# Nanobody recognition of a bacterial S4 domain protein

A glutamine projects from the end of a helix in the target, a bacterial RNA-binding S4 domain-containing protein, offering an amide that can both donate and accept hydrogen bonds. Nearby lie a patch of aliphatic side chains and two loops, each with a pair of glycines.

Target sequence: MTMQFEVRGEYIQLDQLLKASGLVGSGGEAHALVEQGGVAVDGVCETRKRAKLRPGQRVRLGGEEVVLVAAGAQGR

Starting nanobody: EVQLVESGGGLVQPGRSLTLSCAASGFIVLAYEMGWYRQAPGKQRELVAAIVFKRIKYADSVKGRFTISRDNAKNSIYLQMNSLRPEDTALYYCAAKGRFIPVEYWGQGTQVTVSS

A model of the two together, with the target as the first chain:
């Protein structure tokens, strides 16, 4: 399953993305999930909970995928 | 130290129900592919049910009878086994497999015997 998430501004932090997209129920869940290797960004395991993510990047977890897009843009 | 502790196995009659529990420590179950596997004598170990984040899968032989669940607050997974059959007799293992890291953790197993 793939969803799109609009990034307002230059970036969103990974933990904020997971909360804002509804994929986790709390910040604590987001932090533990990331720090224990449950999330990949652009095909690489990301363990930094506040990693800066930008339009064009792809976040994967448990069969779900989030594609980051620029606000107001419908890029490919 | 990582530990997976299964409980709830036993001897039950066909058609009855049993709930297995697996308590994890040293890691959070949300970050791993958590699953139940079983091995009957003389057979290969097989996947019974798995949960990774929000996705669940079951072996065809148990669909509709078994339900896996996860309790993040108790850091545990469960297997509700309904309508048990003699062919469900096996040693049941709890396992944690890394999603994006190359690790596997296994419990010691809990015996389920379905017999009249």
């Amino acid at each position: 399953m793939t969803m799109q998430f609009e990034v307002r501004g230059e970036y969103i932090q990974l933990d904020q993305l997971l909360k804002a997209s509804g994929l986790v129920g709390s910040g604590g869940e987001a932090h533990a999930l990331v720090e224990q290797g449950g999330v990949a960004v652009d095909g690489v395991c990301e363990t930094r909970k506040r990693a800066k993510l930008r339009p064009g990047q792809r976040v994967r977890l448990g069969g779900e995928e989030v594609v980051l897009v620029a606000a107001g843009a419908q890029g490919r | 130290e990582v530990q997976l502790v299964e409980s709830g196995g036993g001897l039950v009659q066909p058609g009855r129900s049993l709930t297995l529990s697996c308590a994890a420590s040293g890691f959070i179950v949300l970050a791993y592919e958590m699953g139940w596997y079983r091995q009957a004598p003389g057979k290969q170990r097989e996947l019974v049910a798995a949960i990774v984040f929000k996705r669940i899968k079951y072996a065809d032989s148990v669909k509709g009878r078994f339900t896996i669940s996860r309790d993040n607050a108790k850091n545990s997974i469960y297997l509700q086994m309904n309508s048990l059959r003699p062919e469900d007799t096996a040693l049941y293992y709890c396992a944690a497999k890394g999603r994006f890291i190359p690790v596997e953790y296994w419990g010691q197993g809990t015996q389920v015997t379905v017999s009249s």

The glutamine is target Gln36, and the binder's CDR1 loop lies along its helix. CDR2 covers the aliphatic patch, while CDR3 reaches the strand beyond target Gly37 and Gly38. All structures and changes in binding described here come from computation, and none has been checked by experiment. Each trial modifies the template, meaning the best design so far, and is compared with it.

## The phenylalanines of CDR2 and CDR3

Trial 1, R55N/F100W, is predicted to bind worse. In the template, binder Arg55 rests on target Gly63, and binder Phe100 lies across target Gly38, Val39, Ala40, Cys45 and Arg60. The variant cannot be placed reliably on the target. The larger indole may fit poorly, but the shortening at position 55 could also be responsible.

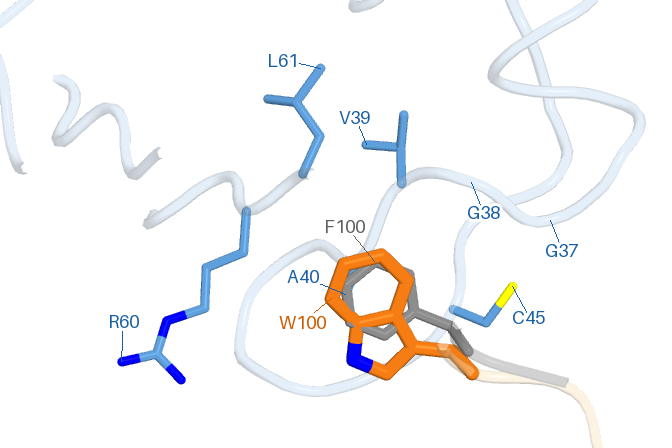
F100W beside target Gly38, Val39, Cys45 and Arg60, with the old side chain gray, the new one orange and target residues blue. Dashes in these pictures mark polar contacts in a single prediction; the description keeps to bonds found in a majority of the models.

In trial 2, F53Y/F100G, predicted binding is greatly reduced. Binder Phe53 normally sits among target Leu23, Val24, Leu33, Leu61 and Glu64. Tyrosine brings a hydroxyl to this mostly nonpolar patch, while glycine removes the whole ring at position 100. Either could be costly, and no dependable complex emerges to distinguish them.

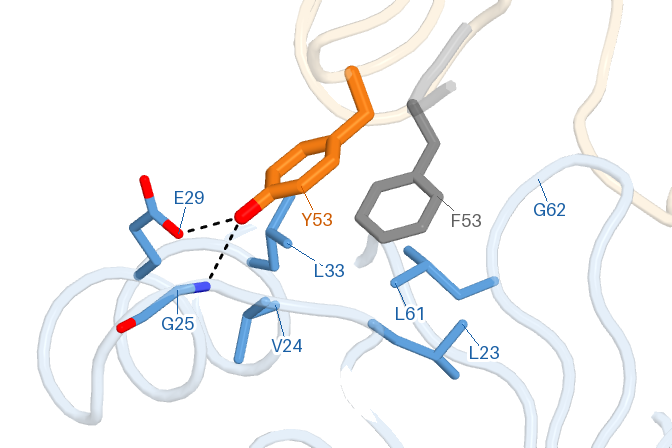
F53Y among target Leu23, Val24, Leu33 and Leu61.

V52Q/F53N, in trial 3, is expected to hurt. Binder Val52 only grazes target Gly62, so the more obvious liability is a small amide replacing the ring on the aliphatic patch. This remains an inference, since the substitutions come together and the variant's position is uncertain.

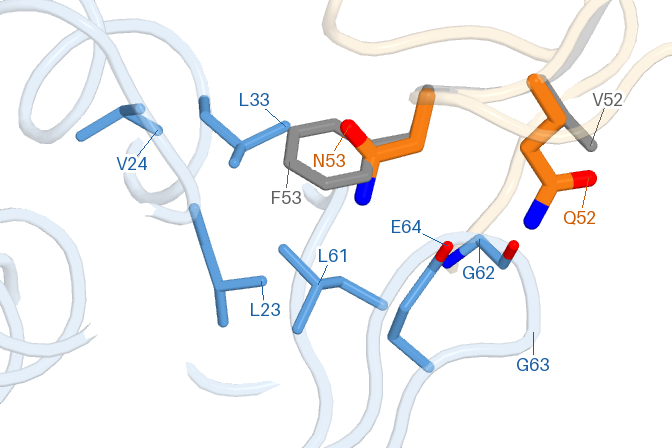
V52Q/F53N overlaid on the template's pose, near target Leu23, Leu33, Leu61 and Gly62.

## The helix and the rim of the patch

Trial 4, I28T, is predicted to bind better and becomes the template. Like isoleucine, binder Thr28 touches target Ala32 and Gln36 and makes a backbone hydrogen bond to the latter. Elsewhere, binder Phe100 gains contact with target Gly37, binder Leu30 leaves target Leu33, and framework Asn72 loses its hydrogen bond to target Glu29. A smaller, polar side chain may suit the neighboring glutamine, though these contacts do not clearly explain the gain.

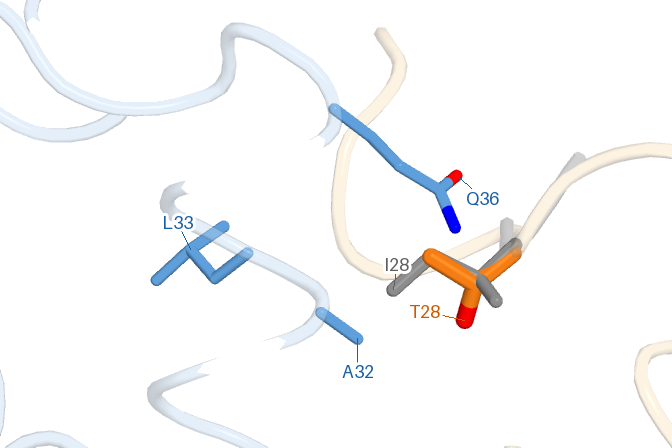
I28T against target Ala32, Leu33 and Gln36.

With K54R in trial 5, predicted binding is essentially unchanged, and the template stays. Binder Lys54 only skims target Gly22, Leu23 and Glu64, whereas arginine rests on Leu23 and hydrogen-bonds to the backbone of Gly22 and Leu23. The new bonds may do little more than repay the cost of desolvating and ordering a flexible side chain.

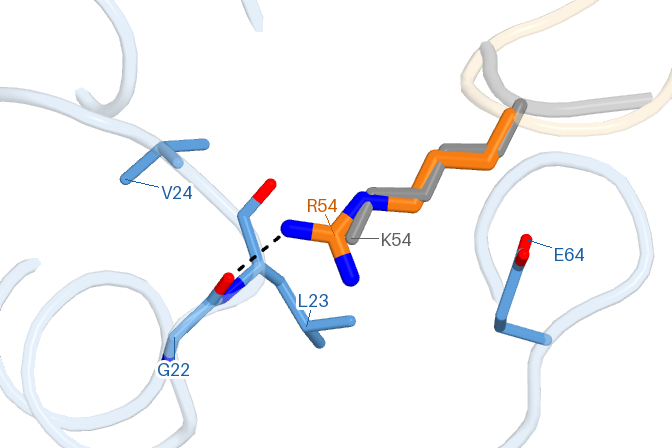
K54R near target Gly22, Leu23 and Glu64.

## The glycine turn and adjoining strand

Trial 6, F100I, is predicted to bind far worse. The template's Phe100 spans target Gly37 through Ala40, along with Cys45 and Arg60, and shares a main-chain hydrogen bond with Gly37. The isoleucine variant finds no convincing placement. Hydrophobicity alone appears insufficient: glycines leave the backbone accessible, and a flat ring probably covers it better than a branched chain.

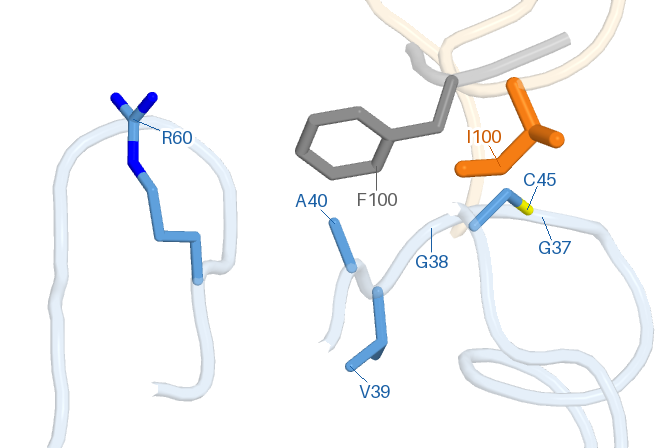
F100I overlaid on the template's pose, beside target Gly37 through Ala40, Cys45 and Arg60.

K54R/F100Y improves predicted binding in trial 7, and both substitutions enter the template. Binder Arg54 again bonds to the backbone of target Gly22 and Leu23. Binder Tyr100 keeps the main-chain bond and all the ring's contacts except target Arg60. Because K54R alone is neutral, the gain probably comes from tyrosine or from the pairing, although no new hydrogen bond accounts for the hydroxyl's effect.

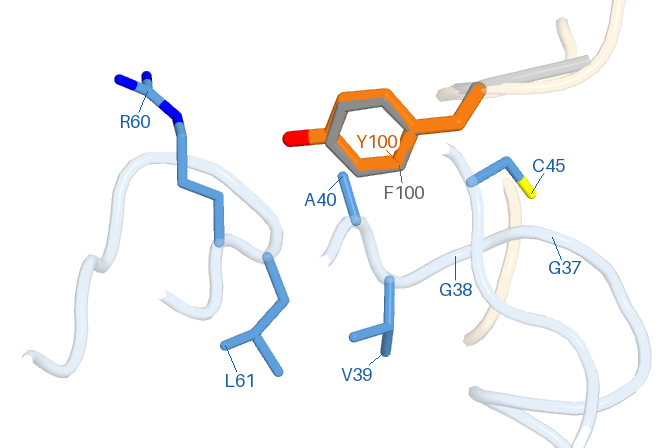
F100Y beside target Gly37 through Ala40 and Cys45.

## The aliphatic patch and surrounding loops

Trial 8, A31R/F53G, is expected to hurt badly. In the template, binder Ala31 meets target Leu33, and binder Phe53 meets target Leu23, Leu61 and Glu64. The variant has no trustworthy bound model. Arginine may crowd the helix while glycine leaves the patch uncovered, but their effects cannot be separated.

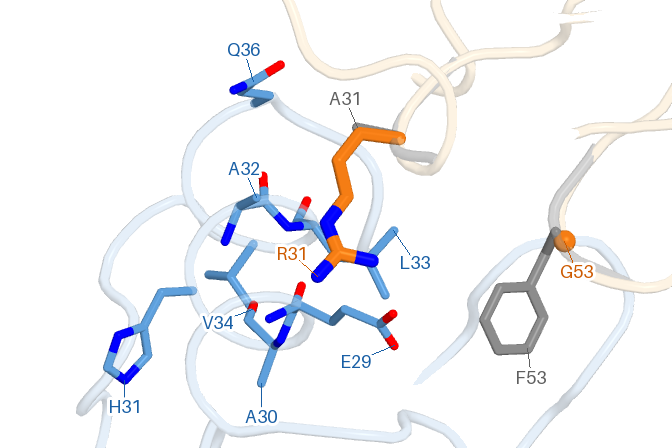
A31R/F53G overlaid on the template's pose, with target Glu29, Ala32, Leu33 and Gln36.

Predicted binding is reduced in trial 9, Y100F/I101R. The restored phenylalanine still covers the strand but loses its contact and main-chain bond with target Gly37. Binder Arg101, like isoleucine, scarcely reaches target Gln36 and Gly37. Binder Phe53 gains target Leu33, while binder Arg55 loses a hydrogen bond to the backbone of target Gly63. The result fits a preference for Tyr100 without isolating it.

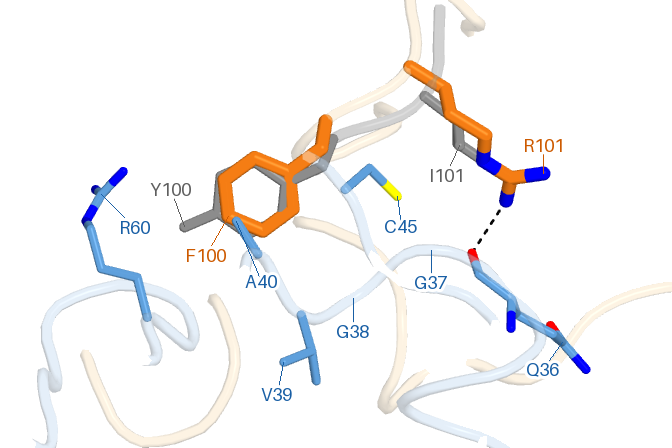
Y100F/I101R near target Gln36, Gly37, Val39 and Cys45.

Trial 10, F53I/I101N, is predicted to bind worse. Binder Ile53 keeps target Leu61 but exchanges Leu23 and Glu64 for Leu33 and Gly62, and binder Val52 also settles on Gly62. Binder Asn101 adds a hydrogen bond to the backbone of target Gln36. However, binder Tyr100 loses its hold on target Gly37, and binder Arg54 its bond to target Leu23. These losses may outweigh the additions.

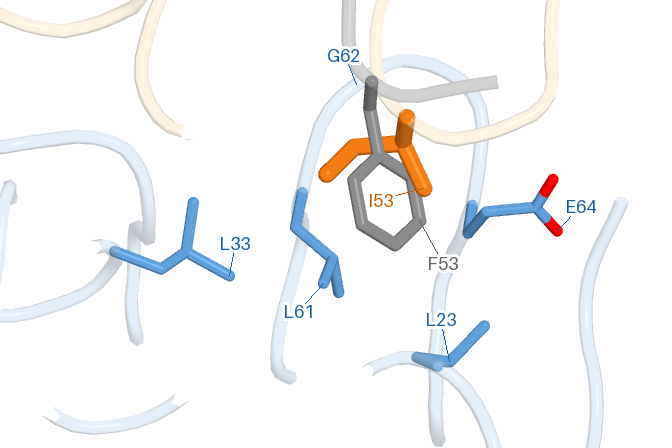
F53I among target Leu23, Leu33, Leu61 and Gly62.

In trial 11, A31Y/Y32H sharply reduces predicted binding. The methyl group of binder Ala31 sits against target Leu33, while binder Tyr32 only brushes target Gln36. The new contacts cannot be assigned with confidence. A ring at position 31 may be too bulky so close to the helix, though histidine could contribute.

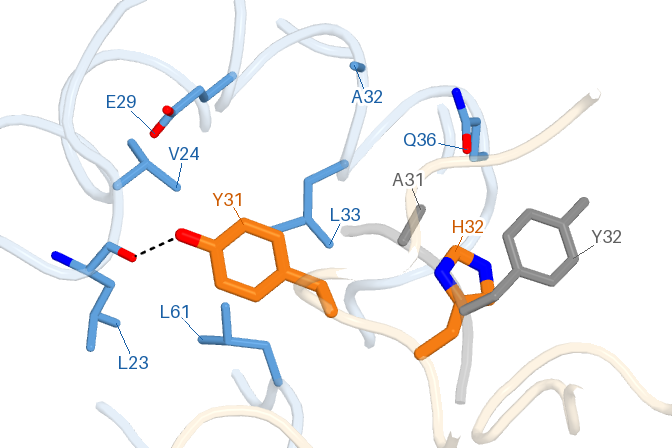
A31Y/Y32H facing target Glu29, Ala32, Leu33 and Gln36.

## CDR3 and the glycine pairs

Y100D, in trial 12, is predicted to bind far worse. Binder Tyr100 covers target Gly37 through Ala40 and Cys45, and with aspartate no reliable arrangement is found. A short carboxylate offers little packing surface and is costly to remove from water. Together with F100I, this points to a need for an aromatic ring.

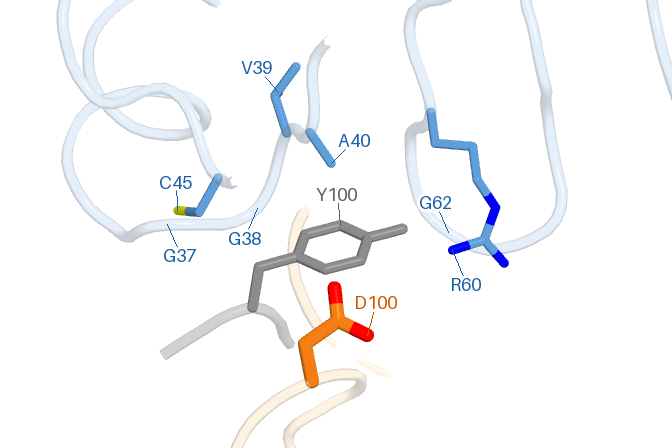
Y100D beside target Gly37 through Ala40 and Cys45.

Trial 13, F27R/R99F, is expected to hurt severely. Binder Phe27 has only marginal contact with target Gln36, as does binder Arg99 with target Gly37, Gly38, Gly62 and Gly63. The variant's binding mode is unresolved, and such slight contacts do not explain the loss. One possibility is that Phe27 supports the shape of CDR1.

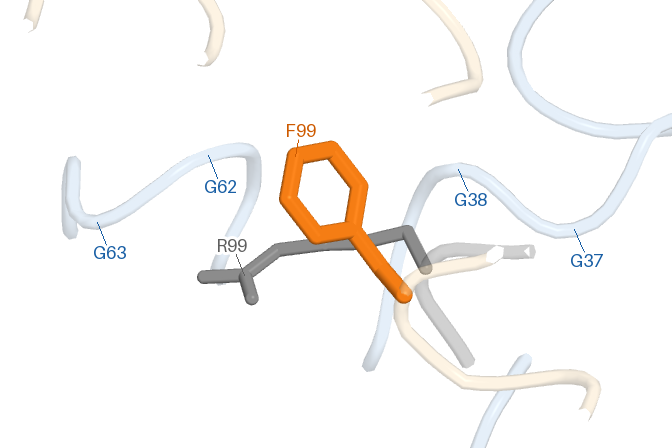
R99F near target Gly37, Gly38, Gly62 and Gly63.

F53L/R99I is expected to help in trial 14, and the pair is carried forward. Binder Leu53 keeps target Leu61 and gains Gly62 while giving up Leu23 and Glu64. Binder Ile99 fits against target Gly38, which arginine hardly reaches, although binder Arg54 loses its bond to target Leu23. Compact nonpolar side chains may nestle well against the glycine loops, but neither substitution can be credited alone.

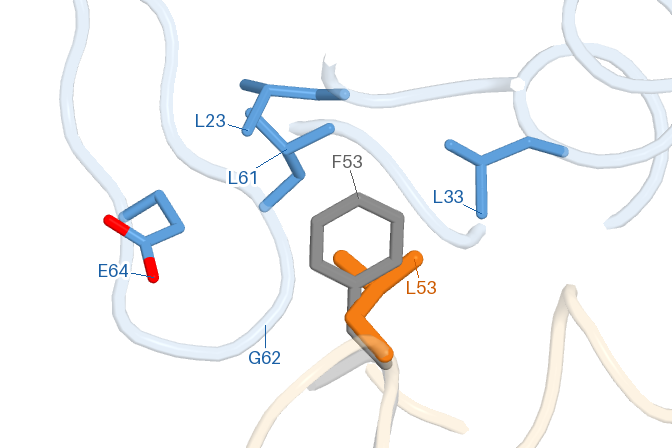
F53L among target Leu23, Leu61, Gly62 and Glu64.

Trial 15, L53M/I99S, reduces predicted binding. Binder Met53 retains leucine's contacts and adds target Leu23 and Leu33. Meanwhile, binder Ser99 makes only glancing contact with target Gly37 and Gly38, and binder Ala31 parts from target Gln36. Lost packing at position 99 or methionine's flexibility could explain why a wider reach across the patch is not enough.

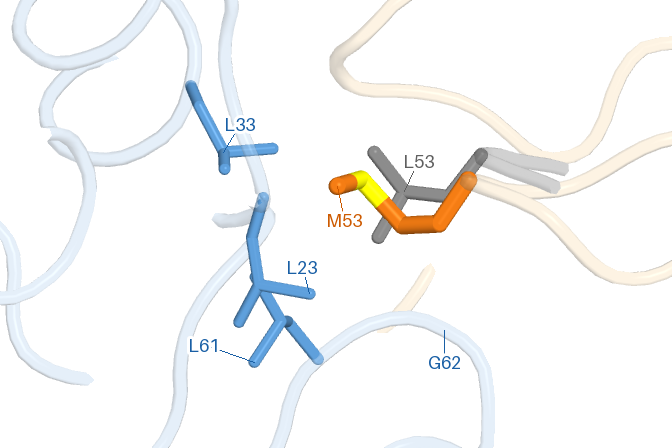
L53M among target Leu23, Leu33, Leu61 and Gly62.

## CDR1 along the helix

In trial 16, T28M is predicted to bind far worse. Methionine preserves the contact with target Ala32 and the backbone hydrogen bond to target Gln36, but lacks a further bond to Gln36 that binder Thr28 makes in this template. Since threonine also outperforms isoleucine, a short hydroxyl-bearing side chain seems to suit this position better than a larger nonpolar one.

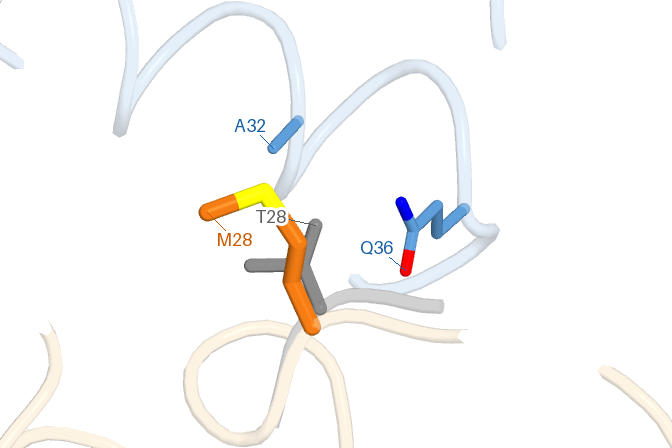
T28M against target Ala32 and Gln36.

Predicted binding is much reduced by L30Y/A31L in trial 17. The template's Leu30 lies against target Glu29, and its Ala31 against target Leu33 and Gln36. The enlarged pair yields no well-defined complex. Crowding is plausible, as every variant with a larger residue at position 31 fares badly, though each carries a second substitution.

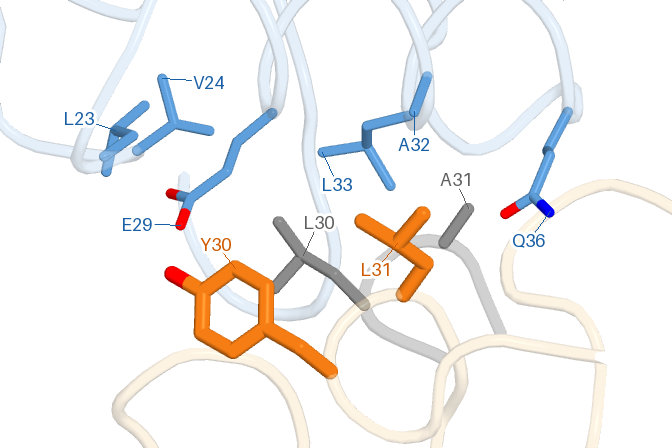
L30Y/A31L facing target Glu29, Ala32, Leu33 and Gln36.

## The assembled interface

The best design is that of trial 14, carrying I28T/F53L/K54R/R99I/F100Y. It is predicted to bind far better than the starting nanobody, and its interface is modelled with moderate confidence.

Final nanobody: EVQLVESGGGLVQPGRSLTLSCAASGFTVLAYEMGWYRQAPGKQRELVAAIVLRRIKYADSVKGRFTISRDNAKNSIYLQMNSLRPEDTALYYCAAKGIYIPVEYWGQGTQVTVSS

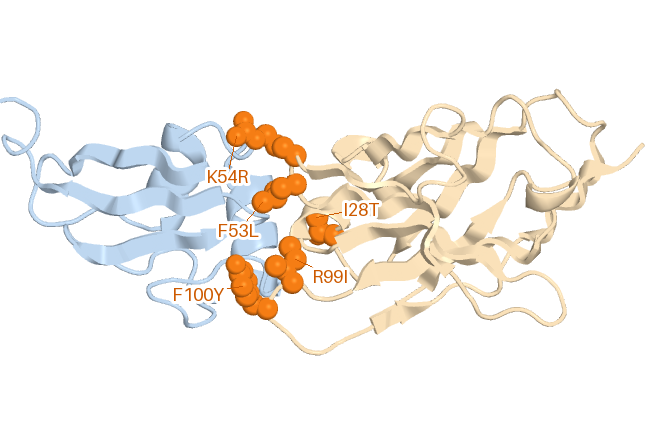
The whole final complex, with the target pale blue, the binder pale orange and side chains that differ from the start as orange spheres.

The predictions most clearly favor two features in a binder. One is threonine at position 28, hydrogen-bonded to target Gln36. The other is an aromatic ring at position 100, preferably tyrosine, lying over the target's glycine turn and strand with its main chain bonded to Gly37.

Paired substitutions give more tentative support to a small Ala31 against the helix, Leu53 against target Leu61 and Gly62, and Ile99 against target Gly38. At the rim of the final model, binder Arg54 forms a salt bridge with target Glu64, and binder Arg55 bonds to the backbone of target Gly63.

The predictions disfavor larger nonpolar side chains at binder position 28 and loss of the ring at 100. With less certainty, they also argue against bulk at 31 and against glycine or a polar side chain at 53.